Scientist: This site mixes exposed hydrophobic side chains with charged and polar ones, mostly on helices. How does a nanobody cover the first kind while satisfying the second? The target is a transposase IS30-like HTH domain-containing protein from Leuconostoc.

Target sequence: MTSLSSQERTVIQTLLELNYSVRAIARFINRSPATVSVEIHQVTPYKADIAHALALKKRHLRGRHHTH

Starting nanobody: QVQLVETGGGLVQPGGSLRLSCTASGFTLSDYITTWYRQAPGKQRELVAVIYPGGSRTNYTDSVRGRFTISRDNTKNMVYLQMNSLKPEDTAVYYCNVNDDDSWGQGTQVTVSS

Predicted structure:
């Protein structure tokens, strides 16, 4: 499963502001409704820049024994 | 400075065709998910079509599927919306956007009227 890109997060934020449902958003970006649902609940209210920063922190913690 | 300019709108009869163009200054559209939206008077802005970087992934709202085609020409830094079989309910101002809060243009008016 490919991680959401920062651009996909801005699309999600825009469509939420336009009152699109999770299912509708997922269909337009070709992601599962579960993926979109998990994404939008990591921060409330949803902000794409905050969500992306959180995703980068999680990726760093999972992928490293040390930091250069 | 990120700027997007929409052109190609006009007045057409039902069943007619128009091609809208989206051009950018200050950045390369081919690196972005680019989306066409539209807003009819008194209505909320709605999604019309989306194109991913590389141009192979596209999607459409159900009301335009089969009639509208989104495409890009990376050599000209442009994204297009080809609108065929136009209906009065397609009347709106059309906007292209890379889904940034500050990058909405003036839009281009499409009017479908007999």
């Amino acid at each position: 499963m490919t991680s959401l890109s920062s651009q996909e997060r801005t699309v999600i934020q825009t469509l939420l502001e336009l009152n699109y449902s999770v299912r509708a958003i997922a269909r337009f970006i070709n992601r599962s409704p579960a993926t979109v649902s998990v994404e939008i609940h990591q921060v409330t209210p949803y902000k794409a820049d905050i969500a992306h920063a959180l995703a980068l922190k999680k990726r760093h913690l999972r992928g490293r024994h040390h930091t250069h | 400075q990120v700027q997007l300019v929409e052109t190609g709108g006009g007045l057409v009869q039902p069943g007619g065709s128009l091609r809208l163009s989206c051009t950018a200054s200050g950045f390369t559209l081919s690196d972005y998910i680019t989306t066409w939206y539209r807003q009819a008077p008194g209505k909320q802005r709605e999604l019309v079509a989306v194109i991913y970087p590389g141009g192979s992934r596209t999607n459409y709202t159900d009301s335009v599927r089969g009639r509208f085609t989104i495409s890009r020409d990376n050599t000209k830094n442009m994204v297009y919306l080809q609108m065929n079989s136009l209906k009065p309910e397609d009347t709106a101002v059309y906007y292209c956007n890379v889904n940034d809060d500050d990058s909405w243009g003036q839009g281009t008016q499409v009017t479908v009227s007999s």

Colleague: All structures and outcomes here are computed, not measured. Numbering runs sequentially along each chain, with no antibody scheme. Initially, CDR1 and CDR3 lie against the target's Gln7, Thr10 and Val11, while CDR2 reaches its Glu8, Phe28 and Ile29. The framework contributes too, with binder Tyr37 against target Leu18, Leu47 against target Leu15 and Phe28, and Asp62 paired with target Arg27.

Scientist: Taking that as the baseline, what does Asn59→Asp in CDR2 do?

Colleague: Computed binding stays about level, so the change is not kept. Asp59 still rests on target Phe28 and swaps a hydrogen bond to the backbone of target Arg27 for a salt bridge with that residue. Binder Tyr52 loses target Glu8, however, which may offset the gain.

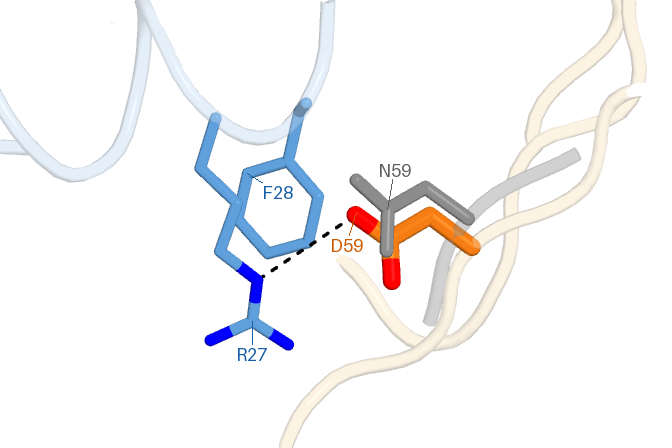
Asn59→Asp beside target Arg27 and Phe28, with the old side chain gray, the new one orange and target residues blue. Each close-up shows one of several predicted models, with close polar atoms joined by dashes; some don't hold up in repeat predictions, and the text doesn't count them.

Scientist: And Asp101→Ser, in CDR3?

Colleague: The modelled interface improves, and this becomes the baseline. Asp101 sits near target Glu17, two negative charges together, whereas serine hydrogen-bonds to that glutamate. Binder Asn99 also gains a backbone hydrogen bond to target Thr14. Replacing repulsion with a neutral donor is the likely benefit.

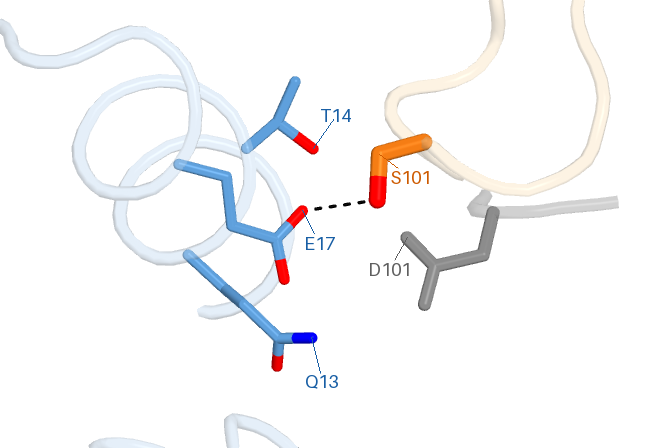
Asp101→Ser with target Gln13, Thr14 and Glu17.

Scientist: What about Tyr32→Leu in CDR1, with Tyr52→Trp and Arg57→Ala in CDR2?

Colleague: The calculation shows no real preference, and the baseline stands. Leu32 lies against target Gln7 as the tyrosine does. Tyr52 and Arg57 both bond to target Glu8 and the Ile29 backbone; in their place, Trp52 leans on Ile29 and Ala57 has no lasting contact. The larger ring may compensate for the lost polar bonds.

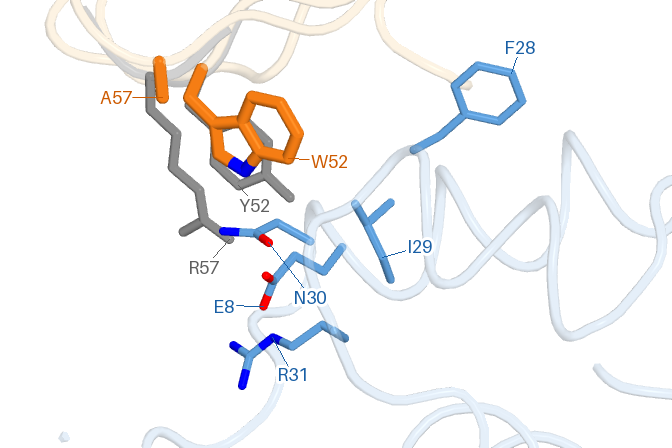
Tyr52→Trp and Arg57→Ala with target Glu8, Phe28, Ile29, Asn30 and Arg31.

Scientist: Suppose Ser56→Asp and Asn59→Asp in CDR2 come with Asp102→Ser in CDR3.

Colleague: Computed binding goes up, and all three are carried forward. Positions 56 and 102 have no steady hold on the target before or after. Asp59 keeps target Phe28 but gives up the asparagine's backbone hydrogen bonds, while binder Tyr52 leaves target Glu8 and bonds to the Phe28 backbone. These contacts don't explain the gain, and Asn59→Asp alone is neutral in the starting design.

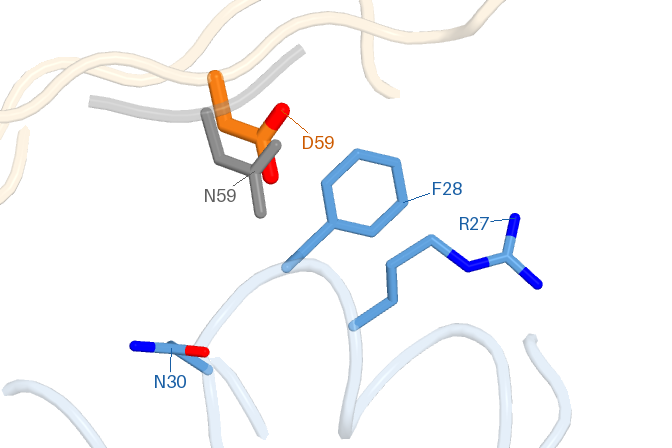
Asn59→Asp with target Arg27, Phe28 and Asn30.

Scientist: How does Asp100→Gly in CDR3 fare?

Colleague: It is predicted to weaken binding and is dropped. Both residues only graze the target, but neighboring Asn99 loses its contacts with target Thr10, Val11 and Thr14. Glycine's flexibility may unsettle the loop shape that the asparagine needs.

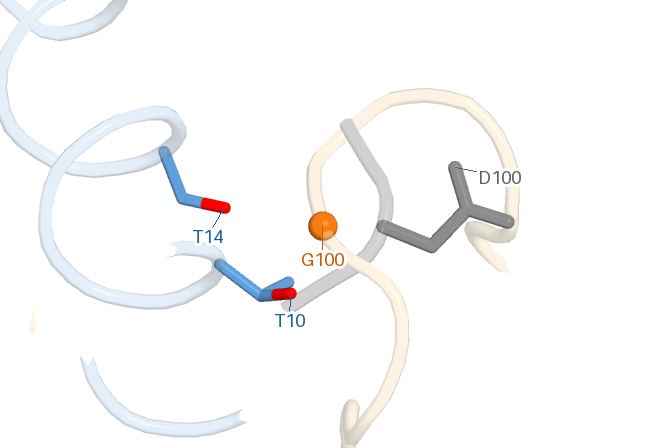
Asp100→Gly near target Thr10 and Thr14.

Scientist: And changing that neighbor instead, Asn99→Ile?

Colleague: The modelled interface deteriorates sharply, so the baseline holds. Asn99 nestles against target Thr10 and Val11, with a backbone hydrogen bond to Thr14; isoleucine just brushes Thr10. Its chemistry ought to suit those methyl groups, so perhaps this version of the loop cannot position a branched side chain there.

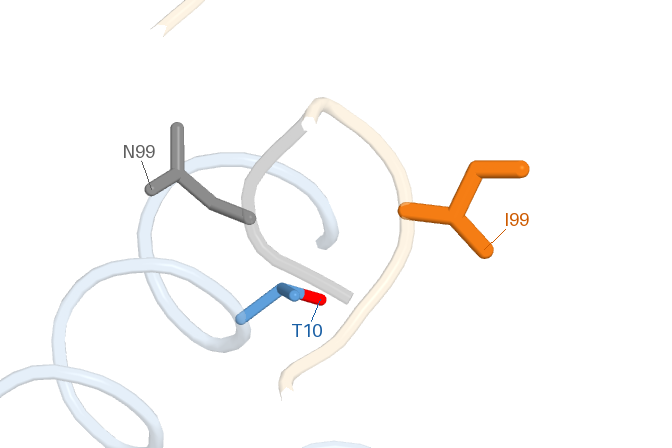
Asn99→Ile near target Thr10, with the old binder laid onto the new pose.

Scientist: What happens with Ile33→Leu, Asp59→Ser and Val98→Thr, one in each CDR?

Colleague: Computed binding goes down, and none is kept. Leu33 retains target Glu8, Val11 and the backbone bond to Gln7, but no longer packs against Gln7. Ser59 adds a bond to the target's Phe28 backbone, and position 98 stays peripheral. Binder Ser101 also loses target Glu17. The losses may outweigh the gains, but no single change can be blamed.

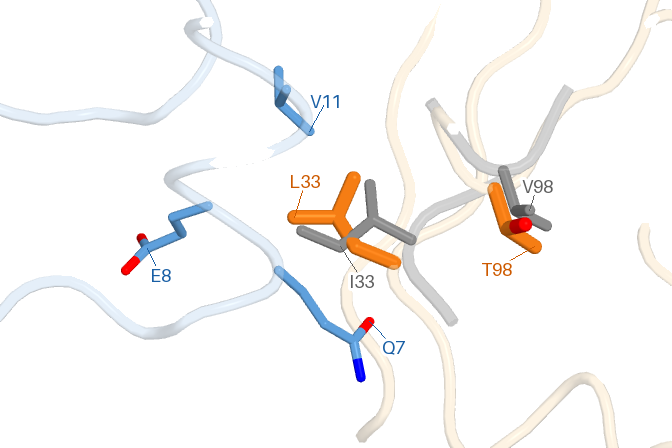
Ile33→Leu and Val98→Thr with target Gln7, Glu8 and Val11.

Scientist: And Asp31→Gln in CDR1, with Asn99→Ser and Ser101→Arg in CDR3?

Colleague: This variant is disfavored by the calculation and set aside. Gln31 preserves the backbone bond to target Gln7. Ser99 bonds to target Gln7 and Thr10 but lacks the asparagine's contacts with Val11 and Thr14. Arg101 loses the serine's bond to target Glu17 and forms no salt bridge in return, so an opposite charge nearby does not guarantee a pairing.

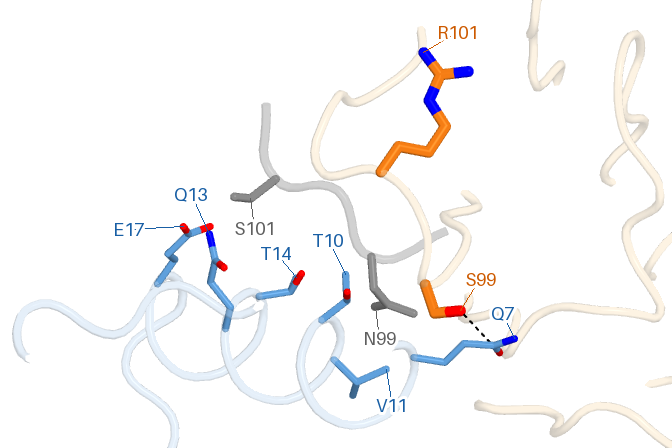
Asn99→Ser and Ser101→Arg with target Gln7, Thr10, Val11, Gln13, Thr14 and Glu17.

Scientist: What if Pro53→Ala in CDR2 accompanies both Asn99→Ile and Asp100→Gly?

Colleague: Together they are predicted to strengthen binding, giving a new baseline. The pose shifts. Ile99 now covers target Thr10, Val11 and Thr14, while Gly100 stays clear. Ala53 makes a backbone hydrogen bond to target Gln7, which proline, lacking an amide hydrogen, does not. CDR1 gives up its backbone bonds to Gln7, and binder Val50 reaches target Phe28. Since each CDR3 change is disfavored alone, the benefit seems to depend on the combination, perhaps because the altered loops let isoleucine settle.

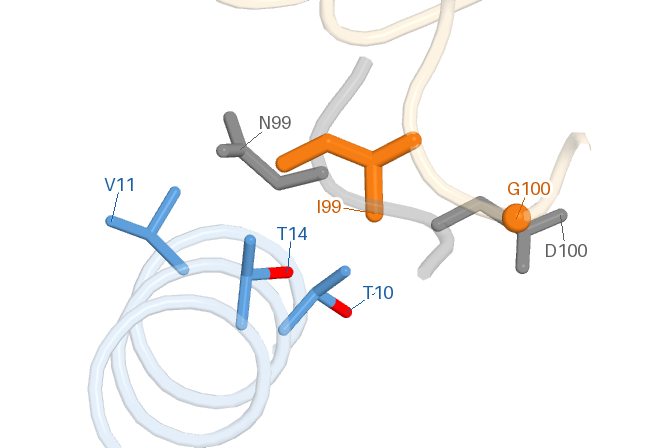
Asn99→Ile and Asp100→Gly with target Thr10, Val11 and Thr14.

Scientist: Does Gly55→Asp in CDR2 matter?

Colleague: Computed binding is essentially unchanged, and glycine stays. Neither residue engages the target consistently, so the added charge probably just faces solvent.

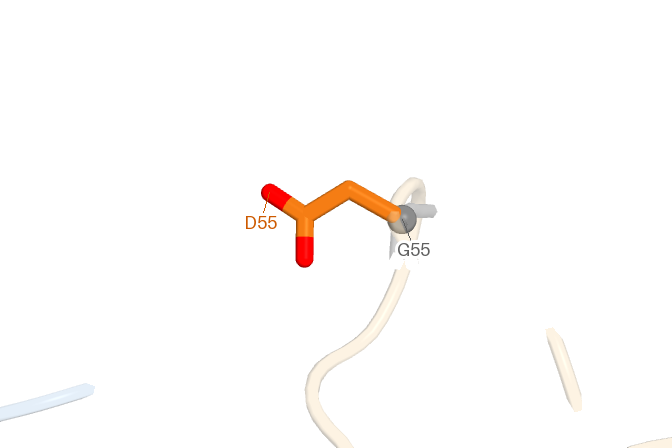
Gly55→Asp, with no target residue close enough to be drawn.

Scientist: How about Tyr52→Val and Asp59→Gly in CDR2, plus Ile99→Val in CDR3?

Colleague: The variant is strongly disfavored by the calculation and discarded. No reliable binding arrangement emerges, so only the old contacts can be described. Tyr52 covers target Gln7, Glu8 and Val11, Asp59 rests on target Phe28 and Ile29, and Ile99 spans the two threonines and Val11. Shrinking all three plausibly removes too much contact surface.

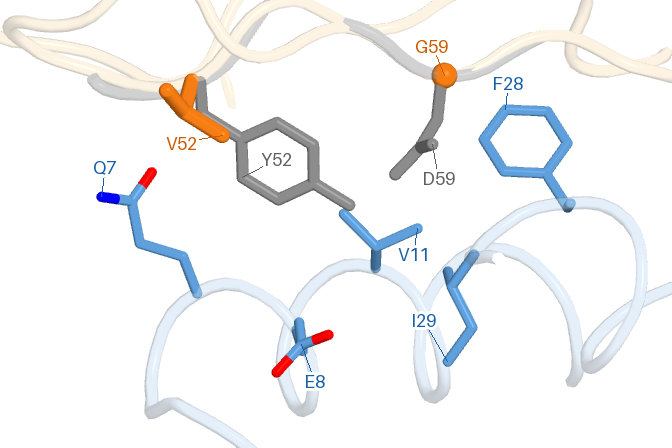
Tyr52→Val and Asp59→Gly laid onto the earlier pose, with target Gln7, Glu8, Val11, Phe28 and Ile29.

Scientist: And Gly54→Asn, also in CDR2?

Colleague: Predicted binding hardly moves, so the baseline remains. Position 54 makes no persistent contact either way. Binder Ile99 slips off target Val11, at no evident cost.

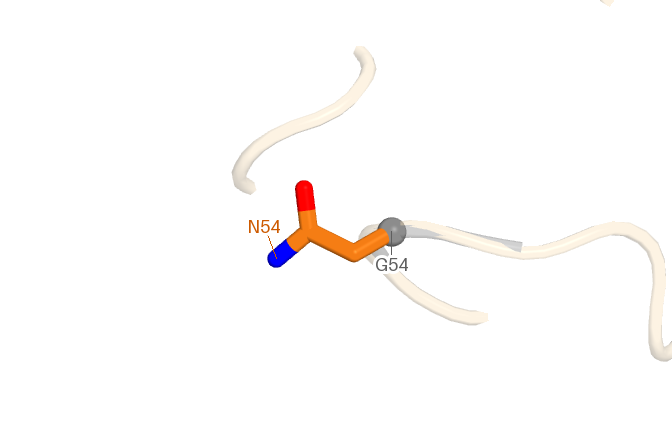
Gly54→Asn, with no target residue within drawing range.

Scientist: What comes of Val50→Ile, Ala53→Thr and Asp59→Tyr, all in CDR2?

Colleague: Computed binding goes down steeply, with no trustworthy pose, and the variant is dropped. In the baseline, Val50 and Asp59 both touch target Phe28, and the Ala53 backbone bonds to target Gln7. Each replacement is larger, so crowding is a reasonable guess.

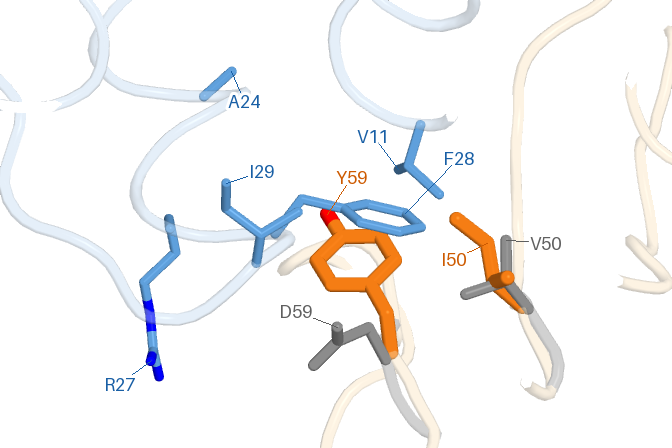
Asp59→Tyr and Val50→Ile laid onto the earlier pose, with target Val11, Ala24, Arg27, Phe28 and Ile29.

Scientist: And phenylalanines in CDR1 and CDR2: Ile33→Phe, Tyr52→Phe and Asp59→Phe?

Colleague: The modelled interface deteriorates severely, and these are not kept either. The binder's placement becomes uncertain. Ile33 normally fits against target Gln7, Thr10 and Val11, and rigid rings there and at 59 may be too bulky, while position 52 loses its hydroxyl. Added hydrophobicity alone does not appear sufficient.

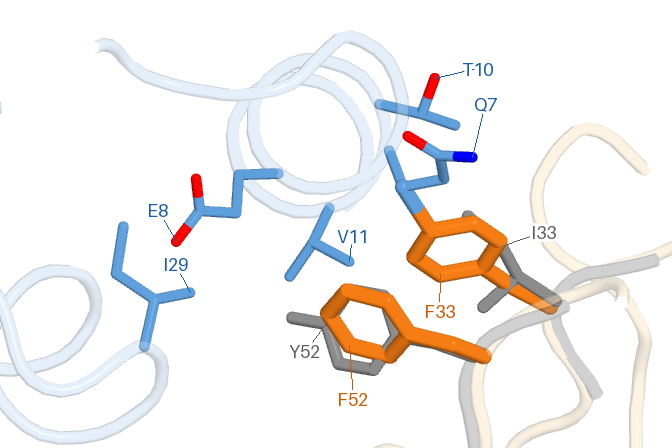
Ile33→Phe and Tyr52→Phe with target Gln7, Glu8, Thr10, Val11 and Ile29.

Scientist: What does Ala53→Glu in CDR2 do by itself?

Colleague: It is predicted to weaken binding, so alanine stays. Glutamate touches and hydrogen-bonds to target Gln7, replacing the alanine's backbone bond, and binder Tyr52 loses its packing on target Glu8. A side-chain bond may be a poor trade here, since it pins a flexible, well-hydrated group.

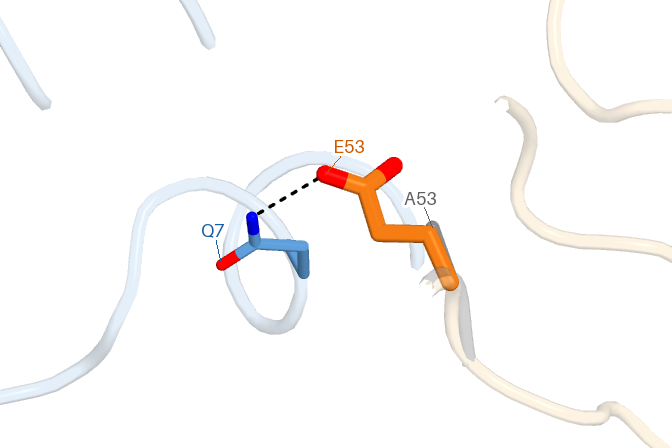
Ala53→Glu beside target Gln7.

Scientist: What about Tyr52→Gln, Arg57→Lys and Asp59→Arg in CDR2?

Colleague: Computed binding goes down a long way, no dependable pose is found, and the baseline is retained. The variant removes the Tyr52 ring and alters Arg57, which pairs with target Glu8 and bonds to the Ile29 backbone. Lysine keeps the charge but offers fewer hydrogen-bond donors, and Arg59 could be repelled by target Arg27. Any of these might contribute.

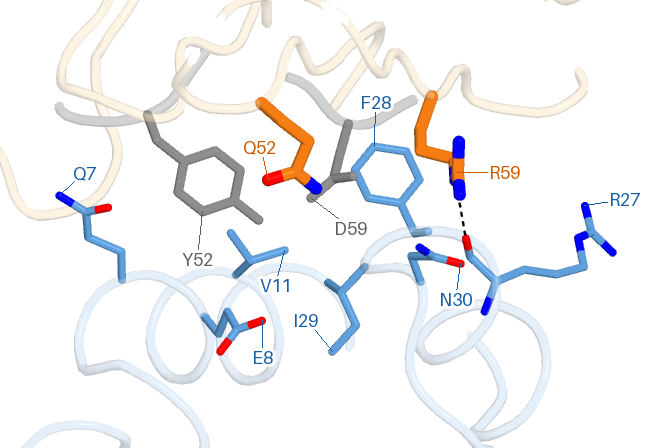
Asp59→Arg and Tyr52→Gln with target Gln7, Glu8, Val11, Arg27, Phe28, Ile29 and Asn30.

Scientist: And Val50→Leu, Tyr52→Ala and Arg57→Gln in the same region?

Colleague: They are heavily disfavored by the calculation and left out, again without a credible pose. Leucine reshapes the contact with target Phe28, alanine removes the ring over target Val11, and glutamine cannot form the salt bridge with target Glu8. Position 57 tolerates alanine in the earlier Trp52 variant, so the missing ring is a suspect, though nothing isolates it.

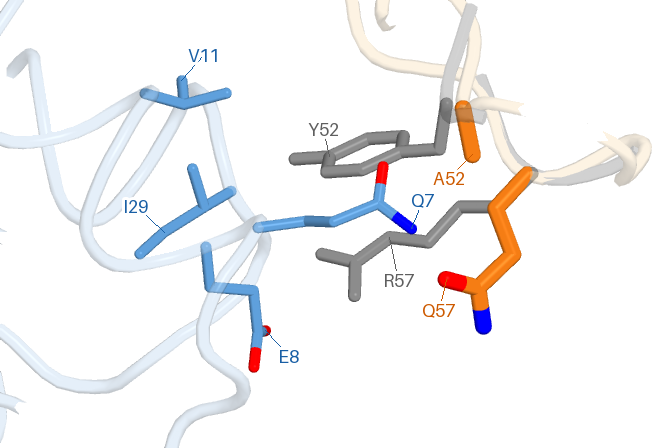
Arg57→Gln and Tyr52→Ala laid onto the earlier pose, with target Gln7, Glu8, Val11 and Ile29.

Scientist: Which design is best overall?

Colleague: The one carrying Pro53→Ala, Ser56→Asp, Asn59→Asp, Asn99→Ile, Asp100→Gly, Asp101→Ser and Asp102→Ser. Its computed binding is far above the start, and its interface is modelled with confidence.

Final nanobody: QVQLVETGGGLVQPGGSLRLSCTASGFTLSDYITTWYRQAPGKQRELVAVIYAGGDRTDYTDSVRGRFTISRDNTKNMVYLQMNSLKPEDTAVYYCNVIGSSSWGQGTQVTVSS

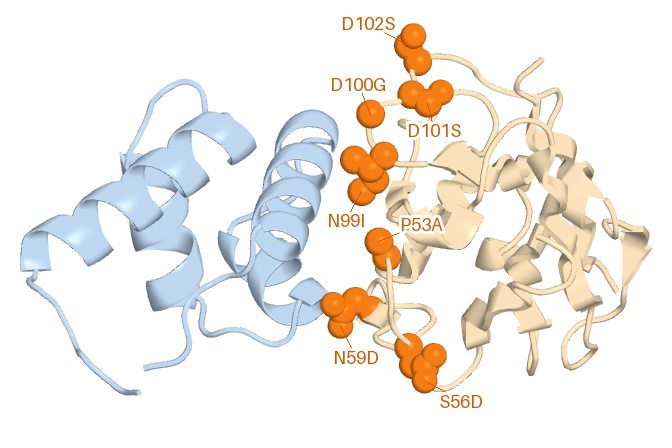
The whole final complex, target pale blue and binder pale orange, with side chains that differ from the start as orange spheres.

Scientist: So what does this target want from a binder?

Colleague: The predictions favor branched hydrophobic side chains over the target's Thr10 and Val11: Ile33, and Ile99 when accompanied by Ala53 and Gly100. They favor an aromatic ring at 52, by target Gln7, Glu8 and Val11, and a small residue at 53 whose backbone can bond to Gln7. Target Phe28 is surrounded by binder Leu47, Val50, Asp59 and Thr61, while binder Tyr37 covers target Leu18. Binder Arg57 and Asp62 complement target Glu8 and Arg27, and a small neutral donor is preferred at 101.

The predictions argue against a negative charge beside target Glu17, glutamate at 53, and isoleucine at 99 or glycine at 100 in isolation. Combinations that strip the ring from 52 or put a large residue at 59 also fare badly, although those changes never appear alone.